# Side-chain variation at a nanobody interface with a PTS EIIA component

The target was the ascorbate-specific PTS system EIIA component.

Target sequence: MLTDWINENNLQLFTRVNDWRQAVALAVQPMIESGAVESRYLDAIYAMHEEIGPYYVLAEGIAMPHSRPEDGVIKTALSLMIITEGVSFGSPDNDPVYIVFALAAIDSHSHIEMIASLAKLFCEDDMINQLKKTTDKHKVLEIIRQF

Starting nanobody, numbered sequentially along the chain: EVQLLESGGGEVQPGGSLRLSCAASGFTLSDYLNSWYRQAPGKQREWVSTILTNGNTQYAESVKGRFTISRDNAKNTLYLQMSSLRAEDTAVYYCAAREFDTELLGPFDRDSKVYWGQGTLVTVKP

Here is the predicted structure of the unmutated complex.
Amino acid sequence: MLTDWINENNLQLFTRVNDWRQAVALAVQPMIESGAVESRYLDAIYAMHEEIGPYYVLAEGIAMPHSRPEDGVIKTALSLMIITEGVSFGSPDNDPVYIVFALAAIDSHSHIEMIASLAKLFCEDDMINQLKKTTDKHKVLEIIRQF
Amino acid sequence: EVQLLESGGGEVQPGGSLRLSCAASGFTLSDYLNSWYRQAPGKQREWVSTILTNGNTQYAESVKGRFTISRDNAKNTLYLQMSSLRAEDTAVYYCAAREFDTELLGPFDRDSKVYWGQGTLVTVKP
Repeated sequence: MLTDWINENNLQLFTRVNDWRQAVALAVQPMIESGAVESRYLDAIYAMHEEIGPYYVLAEGIAMPHSRPEDGVIKTALSLMIITEGVSFGSPDNDPVYIVFALAAIDSHSHIEMIASLAKLFCEDDMINQLKKTTDKHKVLEIIRQF
Repeated sequence: EVQLLESGGGEVQPGGSLRLSCAASGFTLSDYLNSWYRQAPGKQREWVSTILTNGNTQYAESVKGRFTISRDNAKNTLYLQMSSLRAEDTAVYYCAAREFDTELLGPFDRDSKVYWGQGTLVTVKP
């Protein structure tokens, strides 16, 4: 269940951010602060994005920043960030991005399992539309509890 | 034998347009992540644009709104339509096809195959 990984401490609501770099940094920050990842995990996401593009923007309005377990993951973690005005990641078919799930997995099996759990939510257009507009952490947790 | 062959480079004036082509043989482009890269003299190679297997496109900020990537699956050919060209677009342009792990959503094997073209020079006169 997504609520096993998301709580008030790794859930953030913003009206606006400056750009995709700030969005990714803000989304990863709770995982760095909790000790789930080393700061080099953020550097690895940036490096891969710069090398191959926004590989983690694959669904409309949603970004899932992540890197490999060996890039500084200490324990499996997830963070959620909502940006109500959206931000561009250079992916016209999916921009603007409103929902950012940063994920870190200790190994490839856990990585695949987290993606599968998130994919269930991404298939529910009504829930995604509610998340995009939410300014209340309690409502966000209520929505994701269903997954 | 696997091959990527670029063409369409040349000299243009600022504000001009060019279309680059990259014909693939020996494999199916749409089974891979297809990208354009460029390398200006004395600089590191930089990512320019990607087209995914589902046809979605992605662009570096420096080219957004000026360049358009596309793929013709029947001809197994990747394209880059460049417009509003500037002096800083001068570079050797490379096409690439890269393995992409759909379960892990990324190129997670550091030894994963990347097929590269030999490059085509684009020169935008000062």

All structures and effects on binding were computed rather than measured, and are best read as plausible estimates.

## The CDR3 and CDR2 contacts

The first variant paired L105G with F108W in the binder's CDR3. L105 lay against target L58 and I115, its backbone hydrogen-bonded to target H66, while F108 covered target H66, S67, R68 and H111. The pair was evaluated for its effect on binding, and the prediction was neutral. Glycine kept only the backbone bond, whereas tryptophan added contact with target P69 and a hydrogen bond to target S108. Gain and loss may have cancelled, and the start remained the running best.

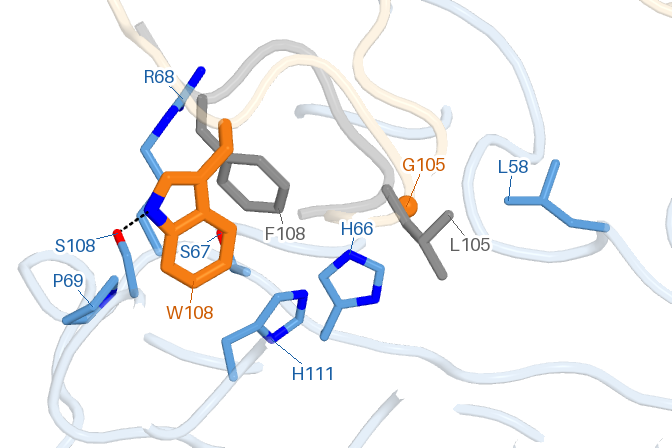
L105G and F108W near target L58, H66 and S108, with old side chains gray, new ones orange and target residues blue. In every panel, a dashed line is a polar contact in that particular model; the text follows the consensus of the predictions, so the two can differ.

The next variant combined L105F with Y59N in CDR2, where Y59 touched target P92 and shared a backbone hydrogen bond with target G90. Relative to the running best, predicted affinity was greatly lowered. The binder could not be placed reliably, so no contacts explained the loss.

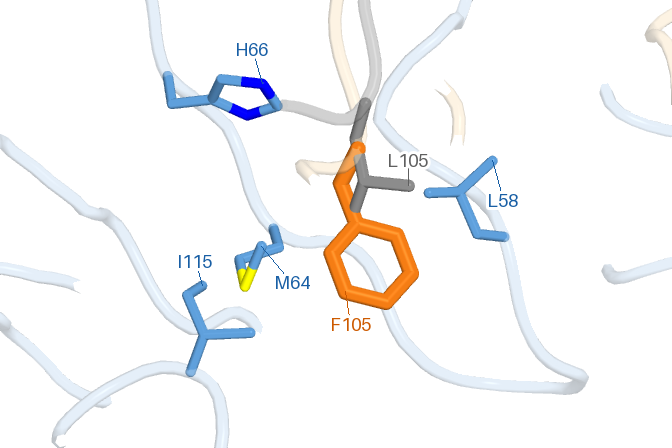
L105F among target L58, M64, H66 and I115.

N56R and P107L replaced an asparagine resting on target D93 and a proline that met target M48 and I52, with a backbone bond to target R68. The computed call was far worse. R56 hydrogen-bonded to target D93 and N94, but L107 traded the proline's contacts for target H66, and neighbouring binder residues lost packing. A displaced CDR3 probably outweighed the new bonds.

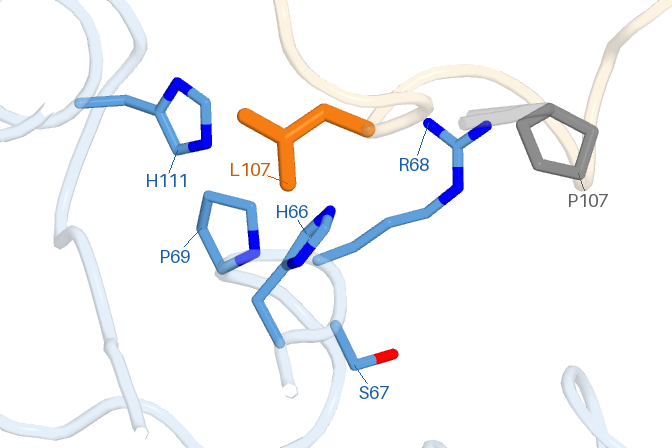
P107L near target H66, R68 and H111, with the old binder laid onto the new pose.

T57R and F100L altered a threonine whose backbone bonded to target D93 and a phenylalanine lying against target L58. Their predicted effect on binding was neutral, and neither was kept. R57 added a salt bridge to target D93, while L100 had no lasting partner and binder L104 exchanged target S108 and H111 for I115. The charge pair may have offset poorer packing.

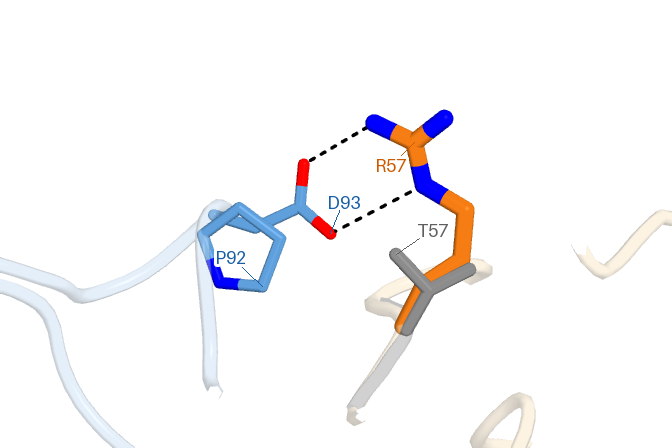
T57R beside target P92 and D93.

L52S and R110E changed a leucine that grazed target L58 and an arginine pressed against the like-charged target R68. Predicted affinity was raised, and this variant became the running best. Neither new residue held a steady target contact, though binder F100 gained packing on target Y55. Relief of charge repulsion was a plausible cause, but the swaps were not tested separately.

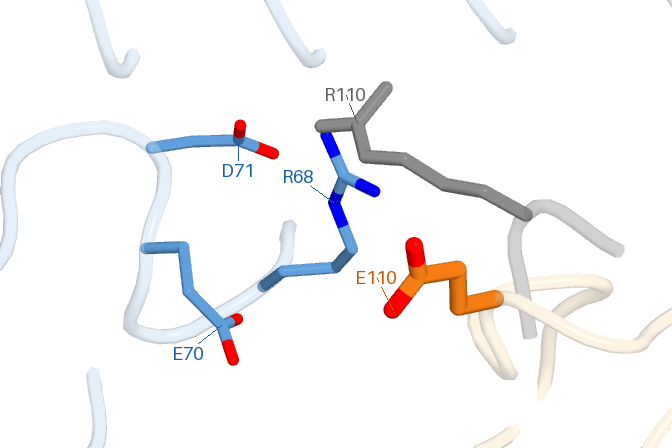
R110E near target R68, E70 and D71.

## CDR1 and the neighbouring loops

S35R in CDR1 and G55D in CDR2 enlarged residues that only brushed target I52 and D93, respectively. The modelled call was far worse, and no dependable arrangement of the complex emerged. Crowding near the isoleucine or repulsion between aspartates was conceivable, but unconfirmed.

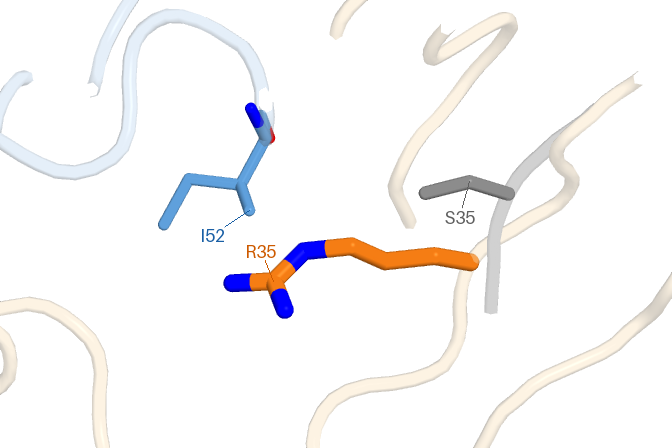
S35R beside target I52.

L104Y and L105I changed adjacent leucines. L104 touched target H111 and I112 and made backbone bonds to target H66 and H111, while L105 held its original contacts. On evaluation, the predicted effect was strongly unfavorable. I105 kept the hydrophobic packing but lost the bond to target H66, and Y104 lost target I112 and the bond to H111. Branching near the backbone at position 105 may have distorted the loop, although the tyrosine could have contributed.

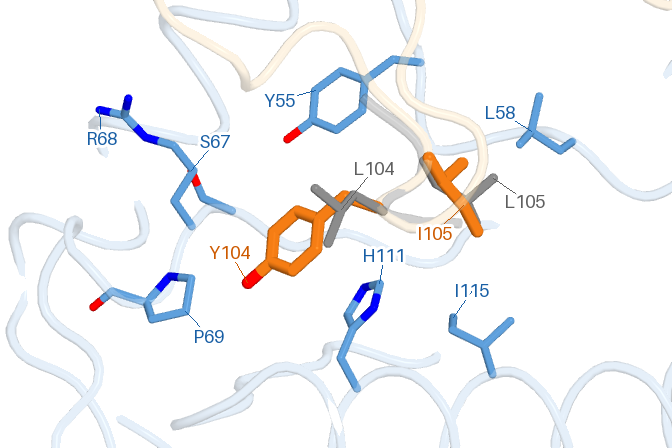
L104Y and L105I near target L58, R68, H111 and I115.

Y59L and P107A replaced the tyrosine beside target G90 and P92 and the proline on target M48 and I52. Relative to the running best, expected affinity fell sharply. L59 preserved the tyrosine's contacts, whereas A107 moved from target I52 to Y55, and hydrogen bonds to target P54 and H111 disappeared elsewhere. This suggested, without proving, that the rigid proline helped position the loop.

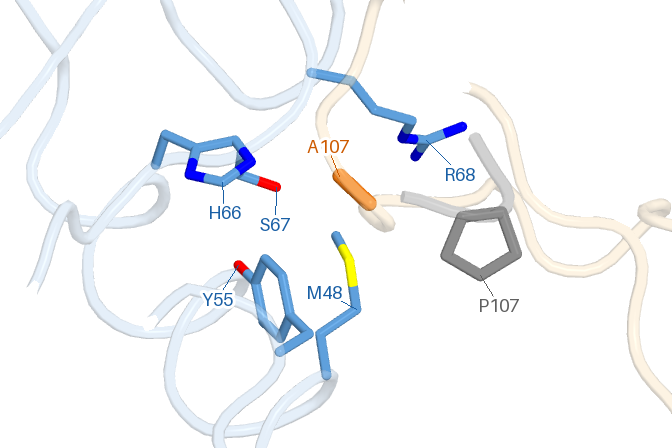
P107A near target M48, Y55 and H66, with the old binder laid onto the new pose.

E103W and L105F introduced aromatic rings where glutamate met target I112 and leucine met target L58, H66 and I115. The computed call was far worse. Both rings merely skimmed the target, and binder positions 104 and 105 lost their backbone bonds to it. The added bulk probably kept the loop from settling against the target histidines.

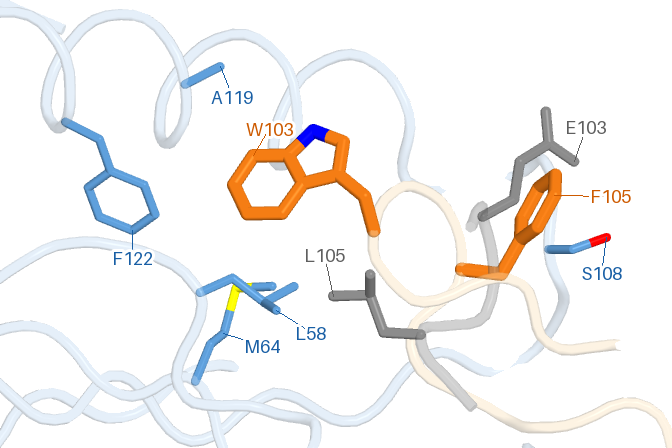
E103W and L105F near target L58, M64 and A119, with the old binder laid onto the new pose.

L33W was paired with F108W. L33 in CDR1 rested on target I52, and F108 now covered target Y55, H66, S67, R68 and H111. The pair was evaluated for binding, and the prediction was favorable, making it the running best. W33 lay against target Y55 and L58, while W108 gained target M48 and released H111. The larger rings plausibly covered this hydrophobic surface more fully, though neither could be credited alone.

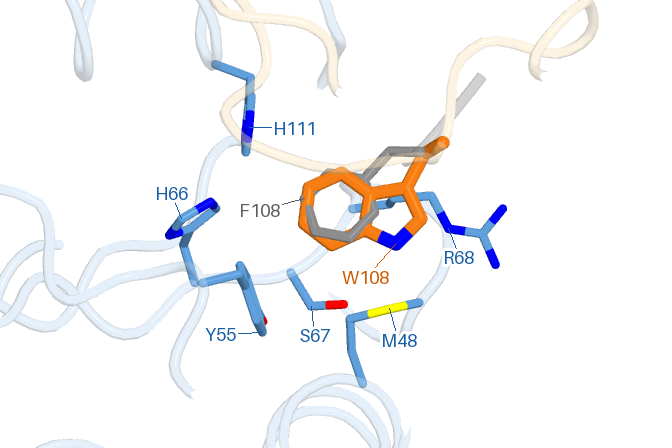
F108W among target M48, Y55, H66, R68 and H111.

## The surface around target I52, Y55 and H66

P107D and W108H put polar residues in place of the proline on target M48 and I52 and the tryptophan spanning target M48, Y55 and H66 through R68. Predicted affinity was greatly lowered. D107 only grazed target H66, and H108 retained just target M48. A new salt bridge between binder E110 and target R68 apparently could not repay the lost packing.

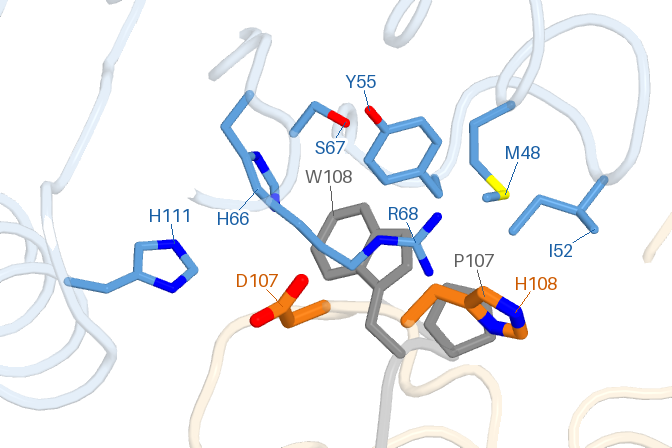
P107D and W108H near target M48, I52, H66 and R68.

S52L restored leucine where serine had no steady partner, and F100Y added a hydroxyl to the ring on target Y55. The modelled call was better, and both swaps entered the running best. L52 lightly touched target L58, while Y100 lay against that residue and hydrogen-bonded to the backbone of target Y55. This bond may have helped, although it was not isolated, and binder T50 and R98 lost their polar links to target I52 and E51, respectively.

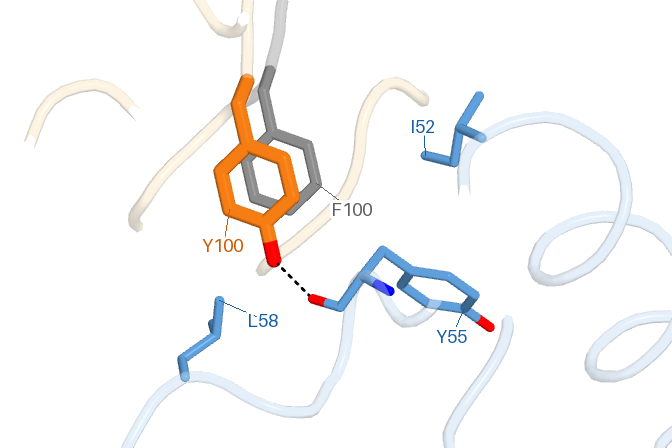
F100Y beside target I52, Y55 and L58.

T50Y and P107L enlarged a threonine that now scarcely reached target I52 and the proline on target M48 and I52. Their predicted effect on binding was strongly unfavorable. No trustworthy placement was found, leaving the cause uncertain, but the result agreed with the other variants lacking this proline.

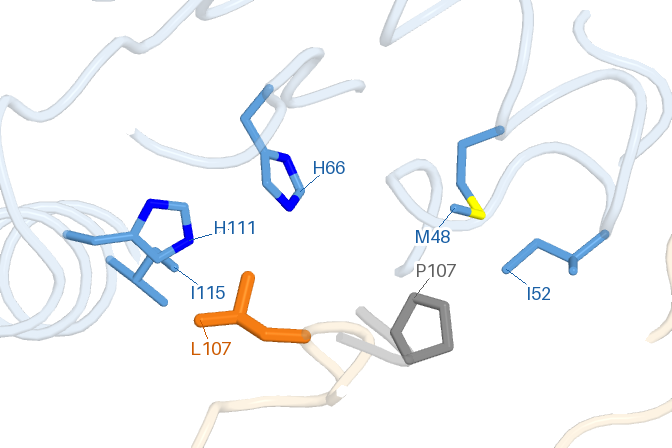
P107L near target M48, I52 and H66, with the variant laid onto the earlier design's pose.

L105E and W108D placed acids where leucine met target L58, H66 and I115 and tryptophan spanned target M48, Y55 and H66 through R68. Relative to the running best, computed affinity dropped steeply. E105 shifted to target H111, D108 just brushed target R68, and binder Y100 lost its contacts. Carboxylates, which are costly to remove from water, probably suited these largely nonpolar sites poorly.

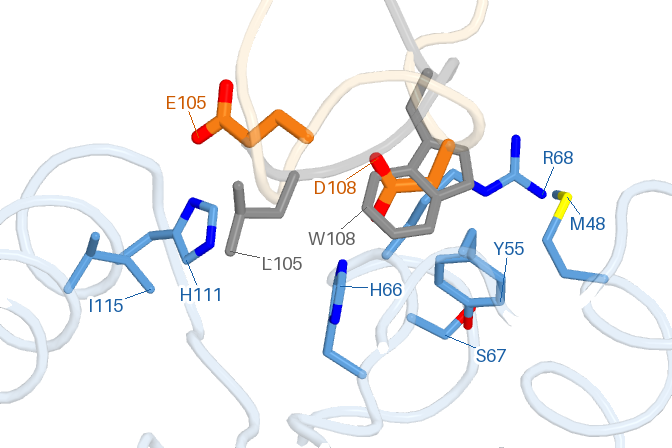
L105E and W108D near target M48, Y55, R68, H111 and I115.

Y59W and L104W replaced the tyrosine at target G90 and P92 and a leucine now held only by a backbone bond to target H111. The predicted call was no appreciable difference, so the running best stood. W59 kept its contacts and also lay against target G90. W104 added a backbone bond to target H66 and packing on target P69, S108 and H111. The contacts did not explain why these additions brought no benefit.

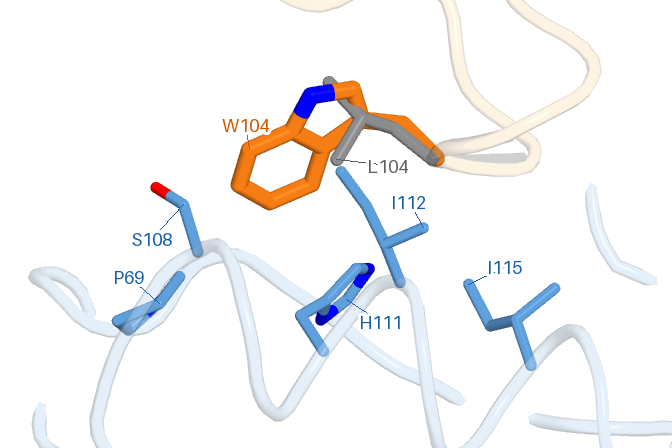
L104W near target P69, S108 and H111.

## The interface as a whole

The best design overall differed from the start by L33W, F100Y, F108W and R110E. It was predicted to bind far better than the start, with a confidently modelled interface.

Final sequence: EVQLLESGGGEVQPGGSLRLSCAASGFTLSDYWNSWYRQAPGKQREWVSTILTNGNTQYAESVKGRFTISRDNAKNTLYLQMSSLRAEDTAVYYCAAREYDTELLGPWDEDSKVYWGQGTLVTVKP

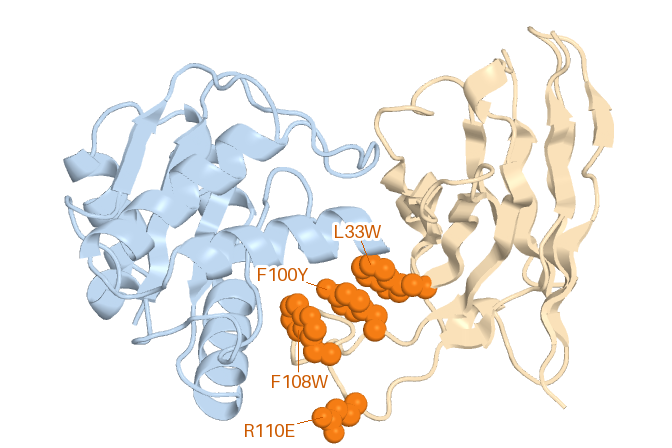
The final complex, with the target pale blue, the binder pale orange and side chains that differ from the start as orange spheres.

The predictions favored a binder that covered target M48, I52, Y55, L58 and H66 through R68 with rings: tryptophan at binder positions 33 and 108, a hydrogen-bonding tyrosine at 100 and proline at 107. They also favored keeping the backbone of positions 104 and 105 bonded to the target histidines. Leucine served at both, while tryptophan at 104 and glycine at 105 were each tolerated alongside another swap. Binder Y37 and W47, never varied, held target E51 through P54, and binder residues 56 to 59 lined target G90 through D93, partly through backbone bonds that survived side-chain changes.

The predictions disfavored variants that replaced P107, put histidine or aspartate at 108, put phenylalanine, isoleucine or glutamate at 105, or added bulk at 35 or 50. Positive charge at 110, beside target R68, also appeared best avoided. Because swaps came in pairs, each of these preferences remained an inference.